# Antibody changes against a molybdopterin synthase sulfur carrier subunit

The target was the sulfur carrier subunit of molybdopterin synthase from Chloroflexota. Its site took in helices, strands and loops, along with the C-terminal tail.

Target sequence: MIRINVLFFAAMRTLTGKKSEEVELPDAACISGLKDELIARYPDGELIIKSMLASINQVFADAEAELSDGDEVALFPHVSGG

Starting antibody Fv: VH: EVQLQQSGPELVQPGASVKISCKTSGYDFNYGDLHWVKQSHGKSLEWIGGIYILINAISYKQSFKDKATLTVDKSSSTAYMELNSLTSEDSAVYYCATDNFEYWGQGTLVTVSA VL: DILLTQSPAILSVSPGERVSFSCRASQSIDIFRHWFQQRINGSPRLLIEYVYLLVSGIPSRFSGSGSGTDFTLTINSVESEDIADYYCQQDYESPITFGSGTKLEIK

Structure prediction before any mutation:
């Protein structure tokens, strides 16, 4: 198990009611696995969560990016037209 | 408390340029999405462009690509918009906004004299 | 560009009435539609994100709904502080666009 700190911006903050949350995930989990866990916690936000961009330790990350214990993940809105 | 403080009103002559600032506080600027919005008197809101600071992505509405230049200064947590070659059609209130439009500046009135 | 058509341009209601604001998109834009309030001499204020998600600090009398190309902002019981212009927005694709607005008046 790895333990990560997730930062919530914009609609993620509204949806979760939190600025951040600690999340436990299996070893070798990736951003898509984190999103699946968050959808399980906040099922009404499935489409919002799926639409979010992610960063790992302030570096942009795609859905396949692997997480490590102690990582800081930010979820923030998609870039329109970008 | 998140605040966006914009620079004060500008009265300028046609052909001049103006640079509007938007200083942020209470928000992590590195995760910022800074948008600029034009509102002419009595008219709707018009998106000019935006910048996602973390990924250094900048997007402009096509009609503003040659009019506006968006920049940021991370050390001062400040976003800037420069408008060039001003005409009377550029007279408007200009807003900055961040966190997907959840927080807005107070607006900056730009008046281009005839 | 995605056009957002708001109707009517002006809504005139009495205090306590239920009012609904209409916004139609020129194409389907999934959940990427949002609502803003702007009081006279004020900055725009985000009310609702992603069709229905009420922003923290916004009174519960505000709600949003819709699907496809048509979506609605509703105030269940209008209060005098709700006198403002209301704008819909899309950020499905660039450029981000706003509707022309609907003015709410209290008679």
């Amino acid at each position: 198990m790895i333990r990560i700190n997730v930062l919530f911006f914009a609609a993620m903050r509204t949806l979760t009611g939190k600025k951040s949350e600690e999340v436990e995930l299996p070893d070798a989990a990736c951003i898509s696995g984190l999103k699946d866990e968050l959808i399980a916690r906040y099922p009404d936000g499935e489409l919002i969560i799926k639409s979010m961009l992610a960063s790992i330790n302030q570096v942009f990350a795609d859905a396949e990016a692997e997480l490590s214990d102690g990582d800081e993940v930010a979820l923030f809105p998609h870039v329109s037209g970008g | 408390e998140v605040q966006l403080q914009q620079s004060g009103p500008e009265l300028v002559q046609p052909g001049a340029s103006v640079k509007i600032s938007c200083k942020t506080s209470g928000y992590d600027f590195n995760y910022g999405d800074l948008h600029w919005v034009k509102q002419s008197h009595g008219k709707s809101l018009e998106w000019i462009g935006g910048i996602y600071i973390l990924i250094n992505a900048i997007s402009y509405k096509q009609s503003f690509k040659d009019k506006a230049t968006l920049t940021v200064d991370k050390s001062s947590s400040t976003a800037y918009m420069e408008l060039n070659s001003l005409t009377s059609e550029d007279s408007a209130v200009y807003y900055c906004a961040t966190d997907n439009f959840e927080y807005w500046g107070q607006g900056t009135l730009v008046t281009v004299s005839a | 560009d995605i056009l957002l058509t708001q109707s009517p341009a002006i809504l005139s209601v009495s205090p306590g009435e239920r009012v609904s604001f209409s916004c139609r998109a020129s194409q389907s834009i999934d959940i990427f539609r949002h609502w803003f309030q702007q009081r006279i001499n004020g900055s725009p204020r985000l009310l609702i994100e992603y069709v229905y998600l009420l922003v923290s600090g916004i009174p519960s009398r505000f709600s949003g709904s819709g699907s496809g190309t048509d979506f609605t902002l509703t105030i269940n019981s209008v209060e005098s502080e709700d006198i403002a212009d209301y704008y819909c927005q899309q950020d499905y694709e660039s450029p981000i666009t706003f509707g022309s607005g609907t003015k709410l008046e209290i008679k």

All structures and outcomes were computed, so statements about binding describe predicted interface quality, untested by experiment. Numbering ran sequentially along each chain. Antibody residues are marked heavy or light, and all others belong to the target. Each mutant was made from, and compared with, the best design so far, called the template.

## Mutant 1: light Y50L and L53K

Light Y50L with L53K left predicted binding about the same, and the template stayed. In CDR-L2, light Tyr50 had rested against target Ala11, Ile48 and Met52, and light Leu53 against Ala11, Thr14 and Leu15. The new leucine met Thr14, while the lysine only grazed Thr14 and Gly17. The antibody also sat differently, so this said little about either side chain's role in the original arrangement.

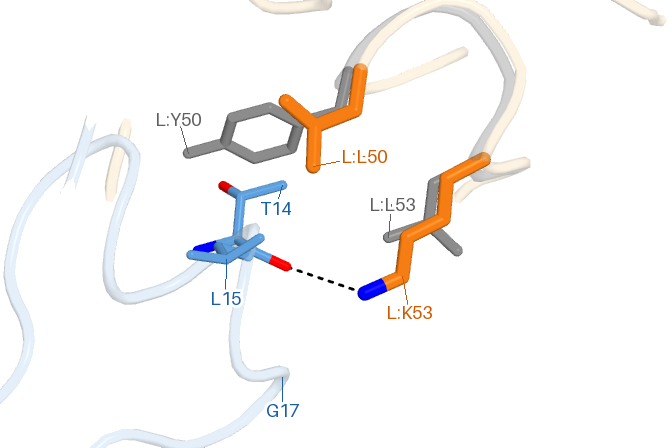
Light Y50L and L53K near target Thr14, Leu15 and Gly17, with the old binder laid onto the new pose (old side chains gray, new orange, target blue). Throughout, dashed lines are the polar contacts of just the one model drawn; only those that persist from model to model count as bonds in the text.

## Mutant 2: heavy N100F and light F32H

Heavy N100F with light F32H gave a predicted gain and became the template. In CDR-H3, heavy Asn100 had touched only target Pro77, whereas phenylalanine also reached Ala10 and Phe76. Light His32 gave up most of the old packing against Ser51 and His78, and heavy Asp99 stopped packing against Ala10. The wider nonpolar contact probably outweighed these losses, though neither change was tried alone.

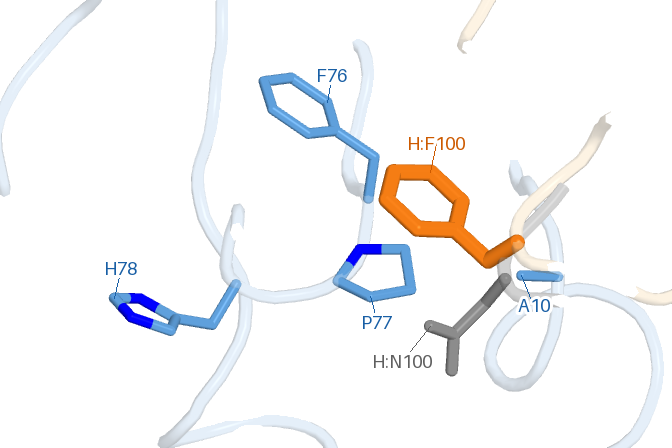
Heavy N100F beside target Ala10, Phe76, Pro77 and His78.

## Mutant 3: heavy L54P and I55S

Heavy L54P with I55S ranked worse and was dropped. In CDR-H2, heavy Leu54 had covered target Ser55, Gln58 and Phe76, and heavy Ile55 had met Phe60 and Val79. Neither replacement held a lasting contact, suggesting that proline and serine lacked the reach to cover this partly aromatic surface.

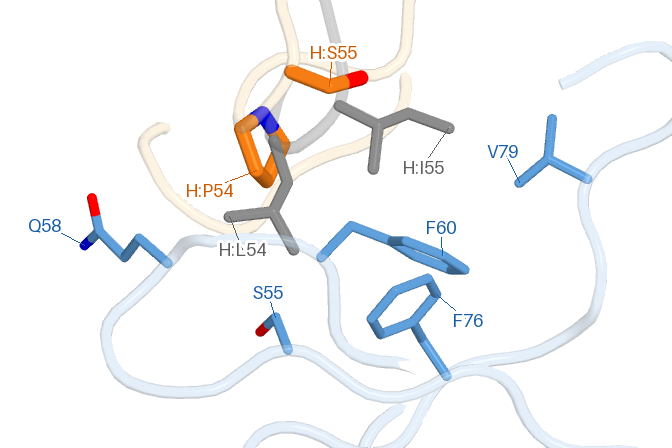
Heavy L54P and I55S with target Ser55, Gln58, Phe60, Phe76 and Val79.

## Mutant 4: heavy Y31F and Y52F

The predicted effect of heavy Y31F with Y52F was negative, so the template stood. Lacking a hydroxyl, heavy Phe31 in CDR-H1 lost the hydrogen bond to target Glu72; it kept Leu7 and Phe9 but no longer met Gln58 or Ala74. Heavy residue 52 shifted from Val79 to Phe76, and light Asp91 lost its backbone hydrogen bond to Ser80. The missing polar bonds plausibly contributed.

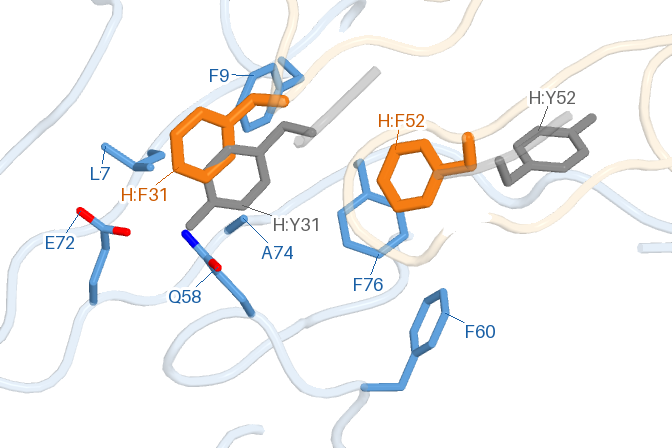
Heavy Y31F and Y52F with target residues including Leu7, Phe9, Glu72 and Phe76.

## Mutant 5: heavy E102D and light E49R

Heavy E102D with light E49R brought a large predicted loss and was discarded. Heavy Asp102 preserved the salt bridge to target Arg13. Light Arg49, in the framework, still touched Ala11 and hydrogen-bonded to Thr14, but it placed a positive charge near Arg13. Repulsion seemed the likeliest cause, although the bond from light Asp91 to Ser80 also disappeared.

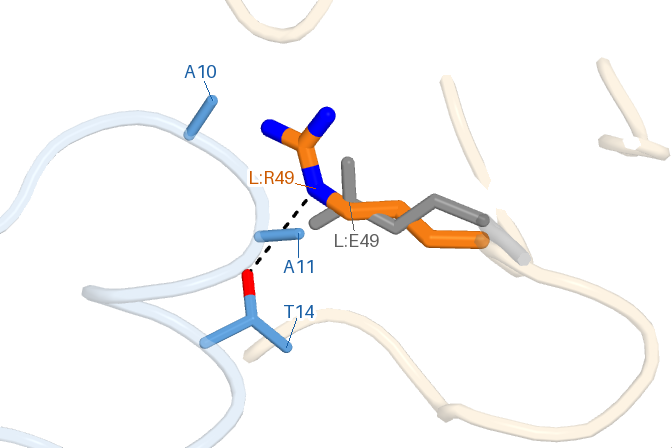
Light E49R near target Ala10, Ala11 and Thr14.

## Mutant 6: light I31F

Light I31F ranked level with the template and was not kept. Light Ile31 in CDR-L1 already lay against target Leu47 and Ile48, and phenylalanine added Ser51. Either hydrophobic side chain apparently covered this helical patch adequately.

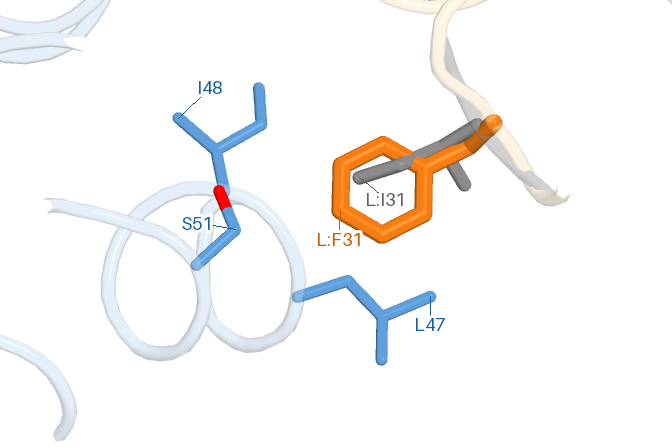
Light I31F beside target Leu47, Ile48 and Ser51.

## Mutant 7: heavy L54D and Y103G

With heavy L54D and Y103G, predicted binding was weaker, and the template remained. Heavy Asp54 hydrogen-bonded to target Ser55 and kept Gln58 but lost Phe76, while heavy Gly103 gave up a faint contact with Arg13. New heavy-chain contacts formed elsewhere, but the light chain lost hydrogen bonds to Thr14 and Asp44 and packing against Leu15. The cost may therefore have been spread across the interface.

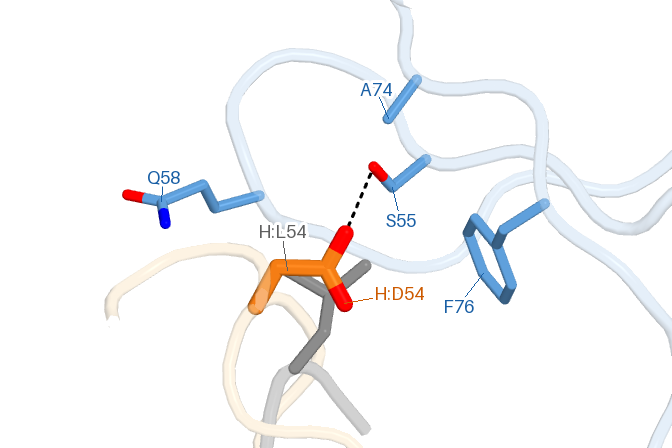
Heavy L54D with target Ser55, Gln58, Ala74 and Phe76.

## Mutant 8: light E93S

Light E93S was predicted to bind better and was carried forward. Light Glu93 in CDR-L3 had made no consistent contact, and serine only brushed target Ser80 and Gly81. A small neutral residue may have suited the space beside the tail, but the contacts alone did not explain the gain.

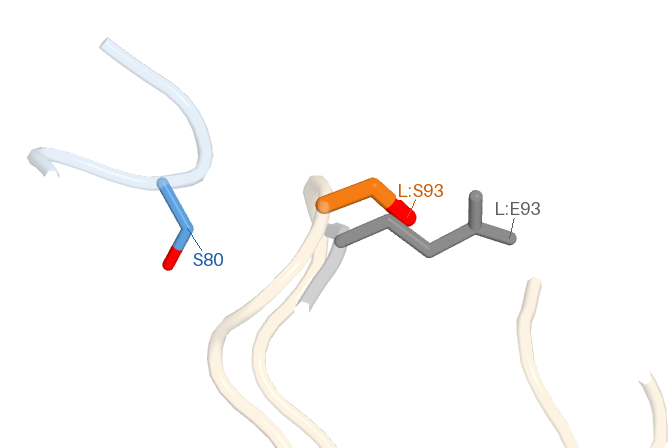
Light E93S near target Ser80.

## Mutant 9: light V51I and D91T

Light V51I with D91T ranked better and became the template. Light residue 51 made no stable target contact in either form. Light Thr91 lost the backbone hydrogen bond to target Ser80 and merely skimmed His78 and Val79, while heavy Leu54 lost Phe76. These contacts offered no clear reason for the improvement, though an acidic group had again been removed from CDR-L3.

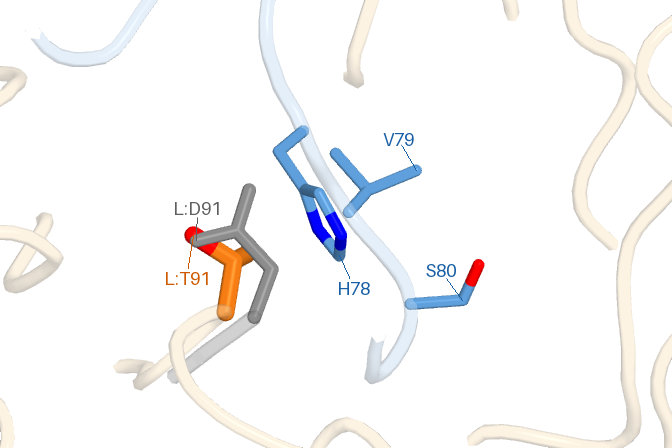
Light D91T beside target His78, Val79 and Ser80.

## Mutant 10: heavy Y31S and F100W

Heavy Y31S with F100W produced a predicted loss and was set aside. Heavy Ser31 retained only target Phe9, losing Leu7, Gln58, Ala74 and the Glu72 hydrogen bond. Heavy Trp100 kept the phenylalanine's partners and added Phe9. Removing the tyrosine was the more evident cost, although a penalty from the bulkier tryptophan could not be excluded.

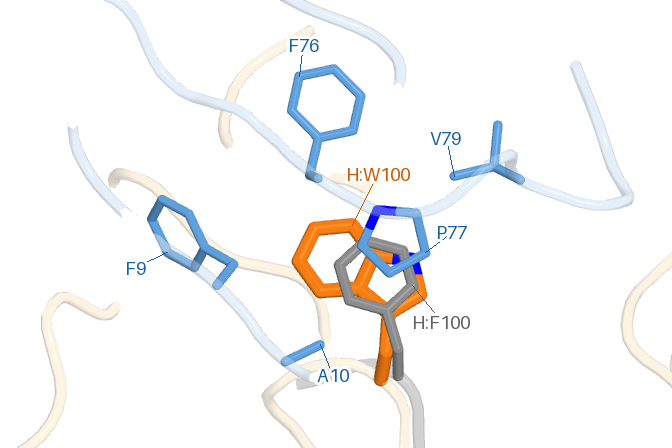
Heavy F100W with target Phe9, Ala10, Phe76, Pro77 and Val79.

## Mutant 11: light Y50F

The predicted effect of light Y50F was neutral, and the template kept tyrosine. Phenylalanine preserved contact with target Ala11, Ile48 and Met52 and added Pro77. The hydroxyl thus appeared dispensable on this nonpolar patch.

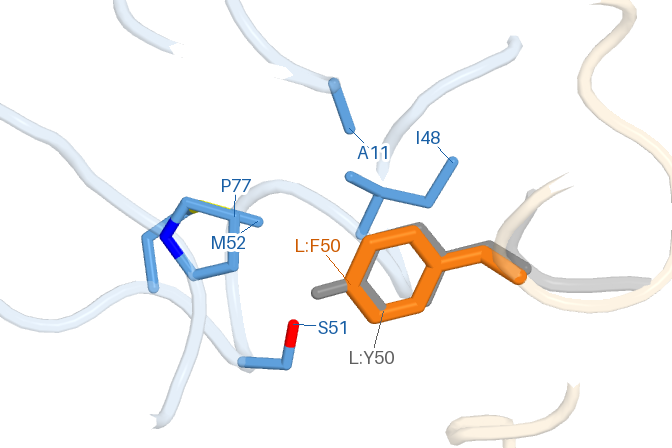
Light Y50F among target Ala11, Ile48, Ser51, Met52 and Pro77.

## Mutant 12: heavy E102A and light S94Y

Predicted binding was stronger with heavy E102A and light S94Y, and both were retained. Light Ser94 had hardly reached target Ser80 and Gly81, whereas tyrosine settled against Val79. Heavy Ala102 surrendered the salt bridge to Arg13, and heavy Phe100 lost Ala10. Better packing on the tail may have compensated, with heavy Asp99 still available to pair with Arg13.

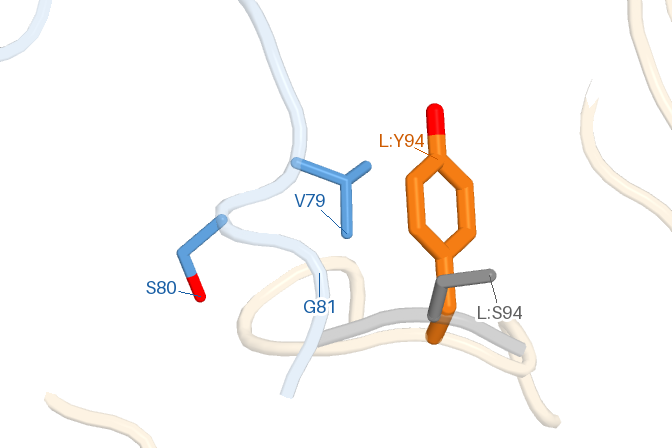
Light S94Y beside target Val79, Ser80 and Gly81.

## Mutant 13: heavy Y52H and I55L

Heavy Y52H with I55L had a positive predicted effect and entered the template. Heavy Tyr52 had hydrogen-bonded to the target Pro77 backbone and touched His78; histidine lay against Phe76 instead. Heavy Leu55 engaged Phe60 and Phe76, where isoleucine had only grazed Phe60. Heavy Leu54, Phe100 and Tyr103 also gained contacts. Fuller coverage of the two target rings was a plausible explanation for the pair's gain.

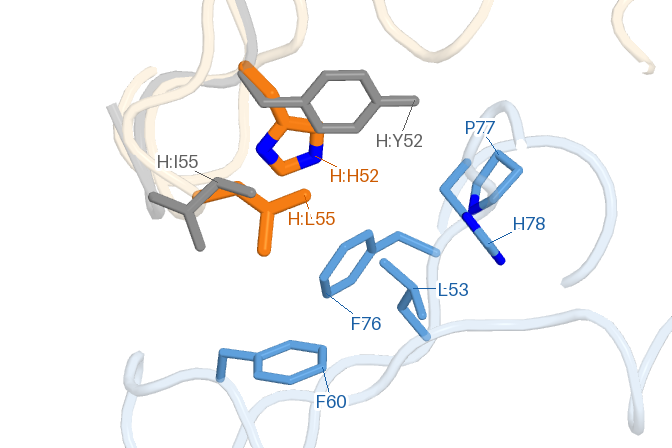
Heavy Y52H and I55L with target Leu53, Phe60, Phe76, Pro77 and His78.

## Mutant 14: heavy D99T and light E49D

Heavy D99T with light E49D ranked far worse and was rejected. Heavy Thr99 still touched target Ala10 but lost the hydrogen bond to its backbone and the salt bridge to Arg13. The shorter light Asp49 lost hydrogen bonds to Thr14 and the Ala11 backbone, and heavy-chain packing thinned elsewhere. With heavy Glu102 already gone, Arg13 had no salt bridge left. Both charge and reach probably mattered here.

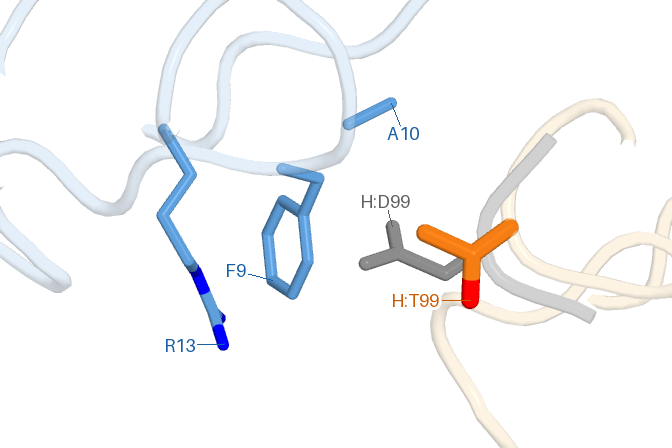
Heavy D99T near target Phe9, Ala10 and Arg13.

## Mutant 15: heavy Y27E and Y31R

Heavy Y27E with Y31R was predicted to bind worse, leaving the template unchanged. Heavy Glu27 lost contact with target Phe9, though heavy Asp28 picked it up. Heavy Arg31 formed a salt bridge with Glu72 and kept Phe9 and Gln58, but lost Leu7 and Ala74. The new charge pair apparently could not replace two aromatic rings on this largely nonpolar surface.

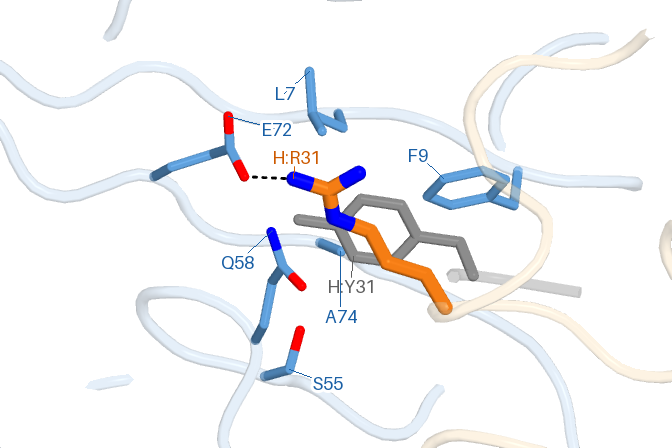
Heavy Y31R with target Leu7, Phe9, Ser55, Gln58, Glu72 and Ala74.

## The final design

Mutant 13 was the overall best, ranking far better than the start with a confidently predicted interface. It carried heavy Y52H, I55L, N100F and E102A, and light F32H, V51I, D91T, E93S and S94Y.

Final sequence: VH: EVQLQQSGPELVQPGASVKISCKTSGYDFNYGDLHWVKQSHGKSLEWIGGIHILLNAISYKQSFKDKATLTVDKSSSTAYMELNSLTSEDSAVYYCATDFFAYWGQGTLVTVSA VL: DILLTQSPAILSVSPGERVSFSCRASQSIDIHRHWFQQRINGSPRLLIEYIYLLVSGIPSRFSGSGSGTDFTLTINSVESEDIADYYCQQTYSYPITFGSGTKLEIK

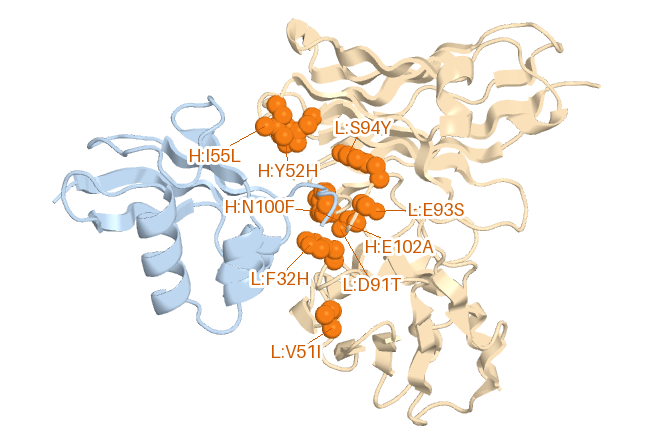
The final complex, with the target pale blue, the antibody pale orange and side chains that differ from the start as orange spheres.

## What the predictions favored

The predictions favored a polar anchor surrounded by hydrophobic packing, although paired changes left most individual roles inferred. The anchor was heavy Asp99, pairing with target Arg13 and the Ala10 backbone, together with light Glu49, long enough to hydrogen-bond to Ala11 and Thr14.

On the strands, the preferred residues were heavy Tyr27 and Tyr31 over Phe9, the latter also bonding to Glu72, and heavy His52, Leu54 and Leu55 across Gln58, Phe60 and Phe76. The tail was best matched by aromatics at heavy 100 and light 94, with small neutral residues at light 91 and 93. Light Ile31, Tyr50 and Leu53 covered the helices, where phenylalanine at light 31 or 50 made little difference.

The predictions argued most strongly against putting positive charge near Arg13 or stripping the anchor's polar bonds. They also disfavored mutants that replaced heavy Tyr31 or traded the hydrophobic side chains at heavy 54 and 55 for short or charged ones.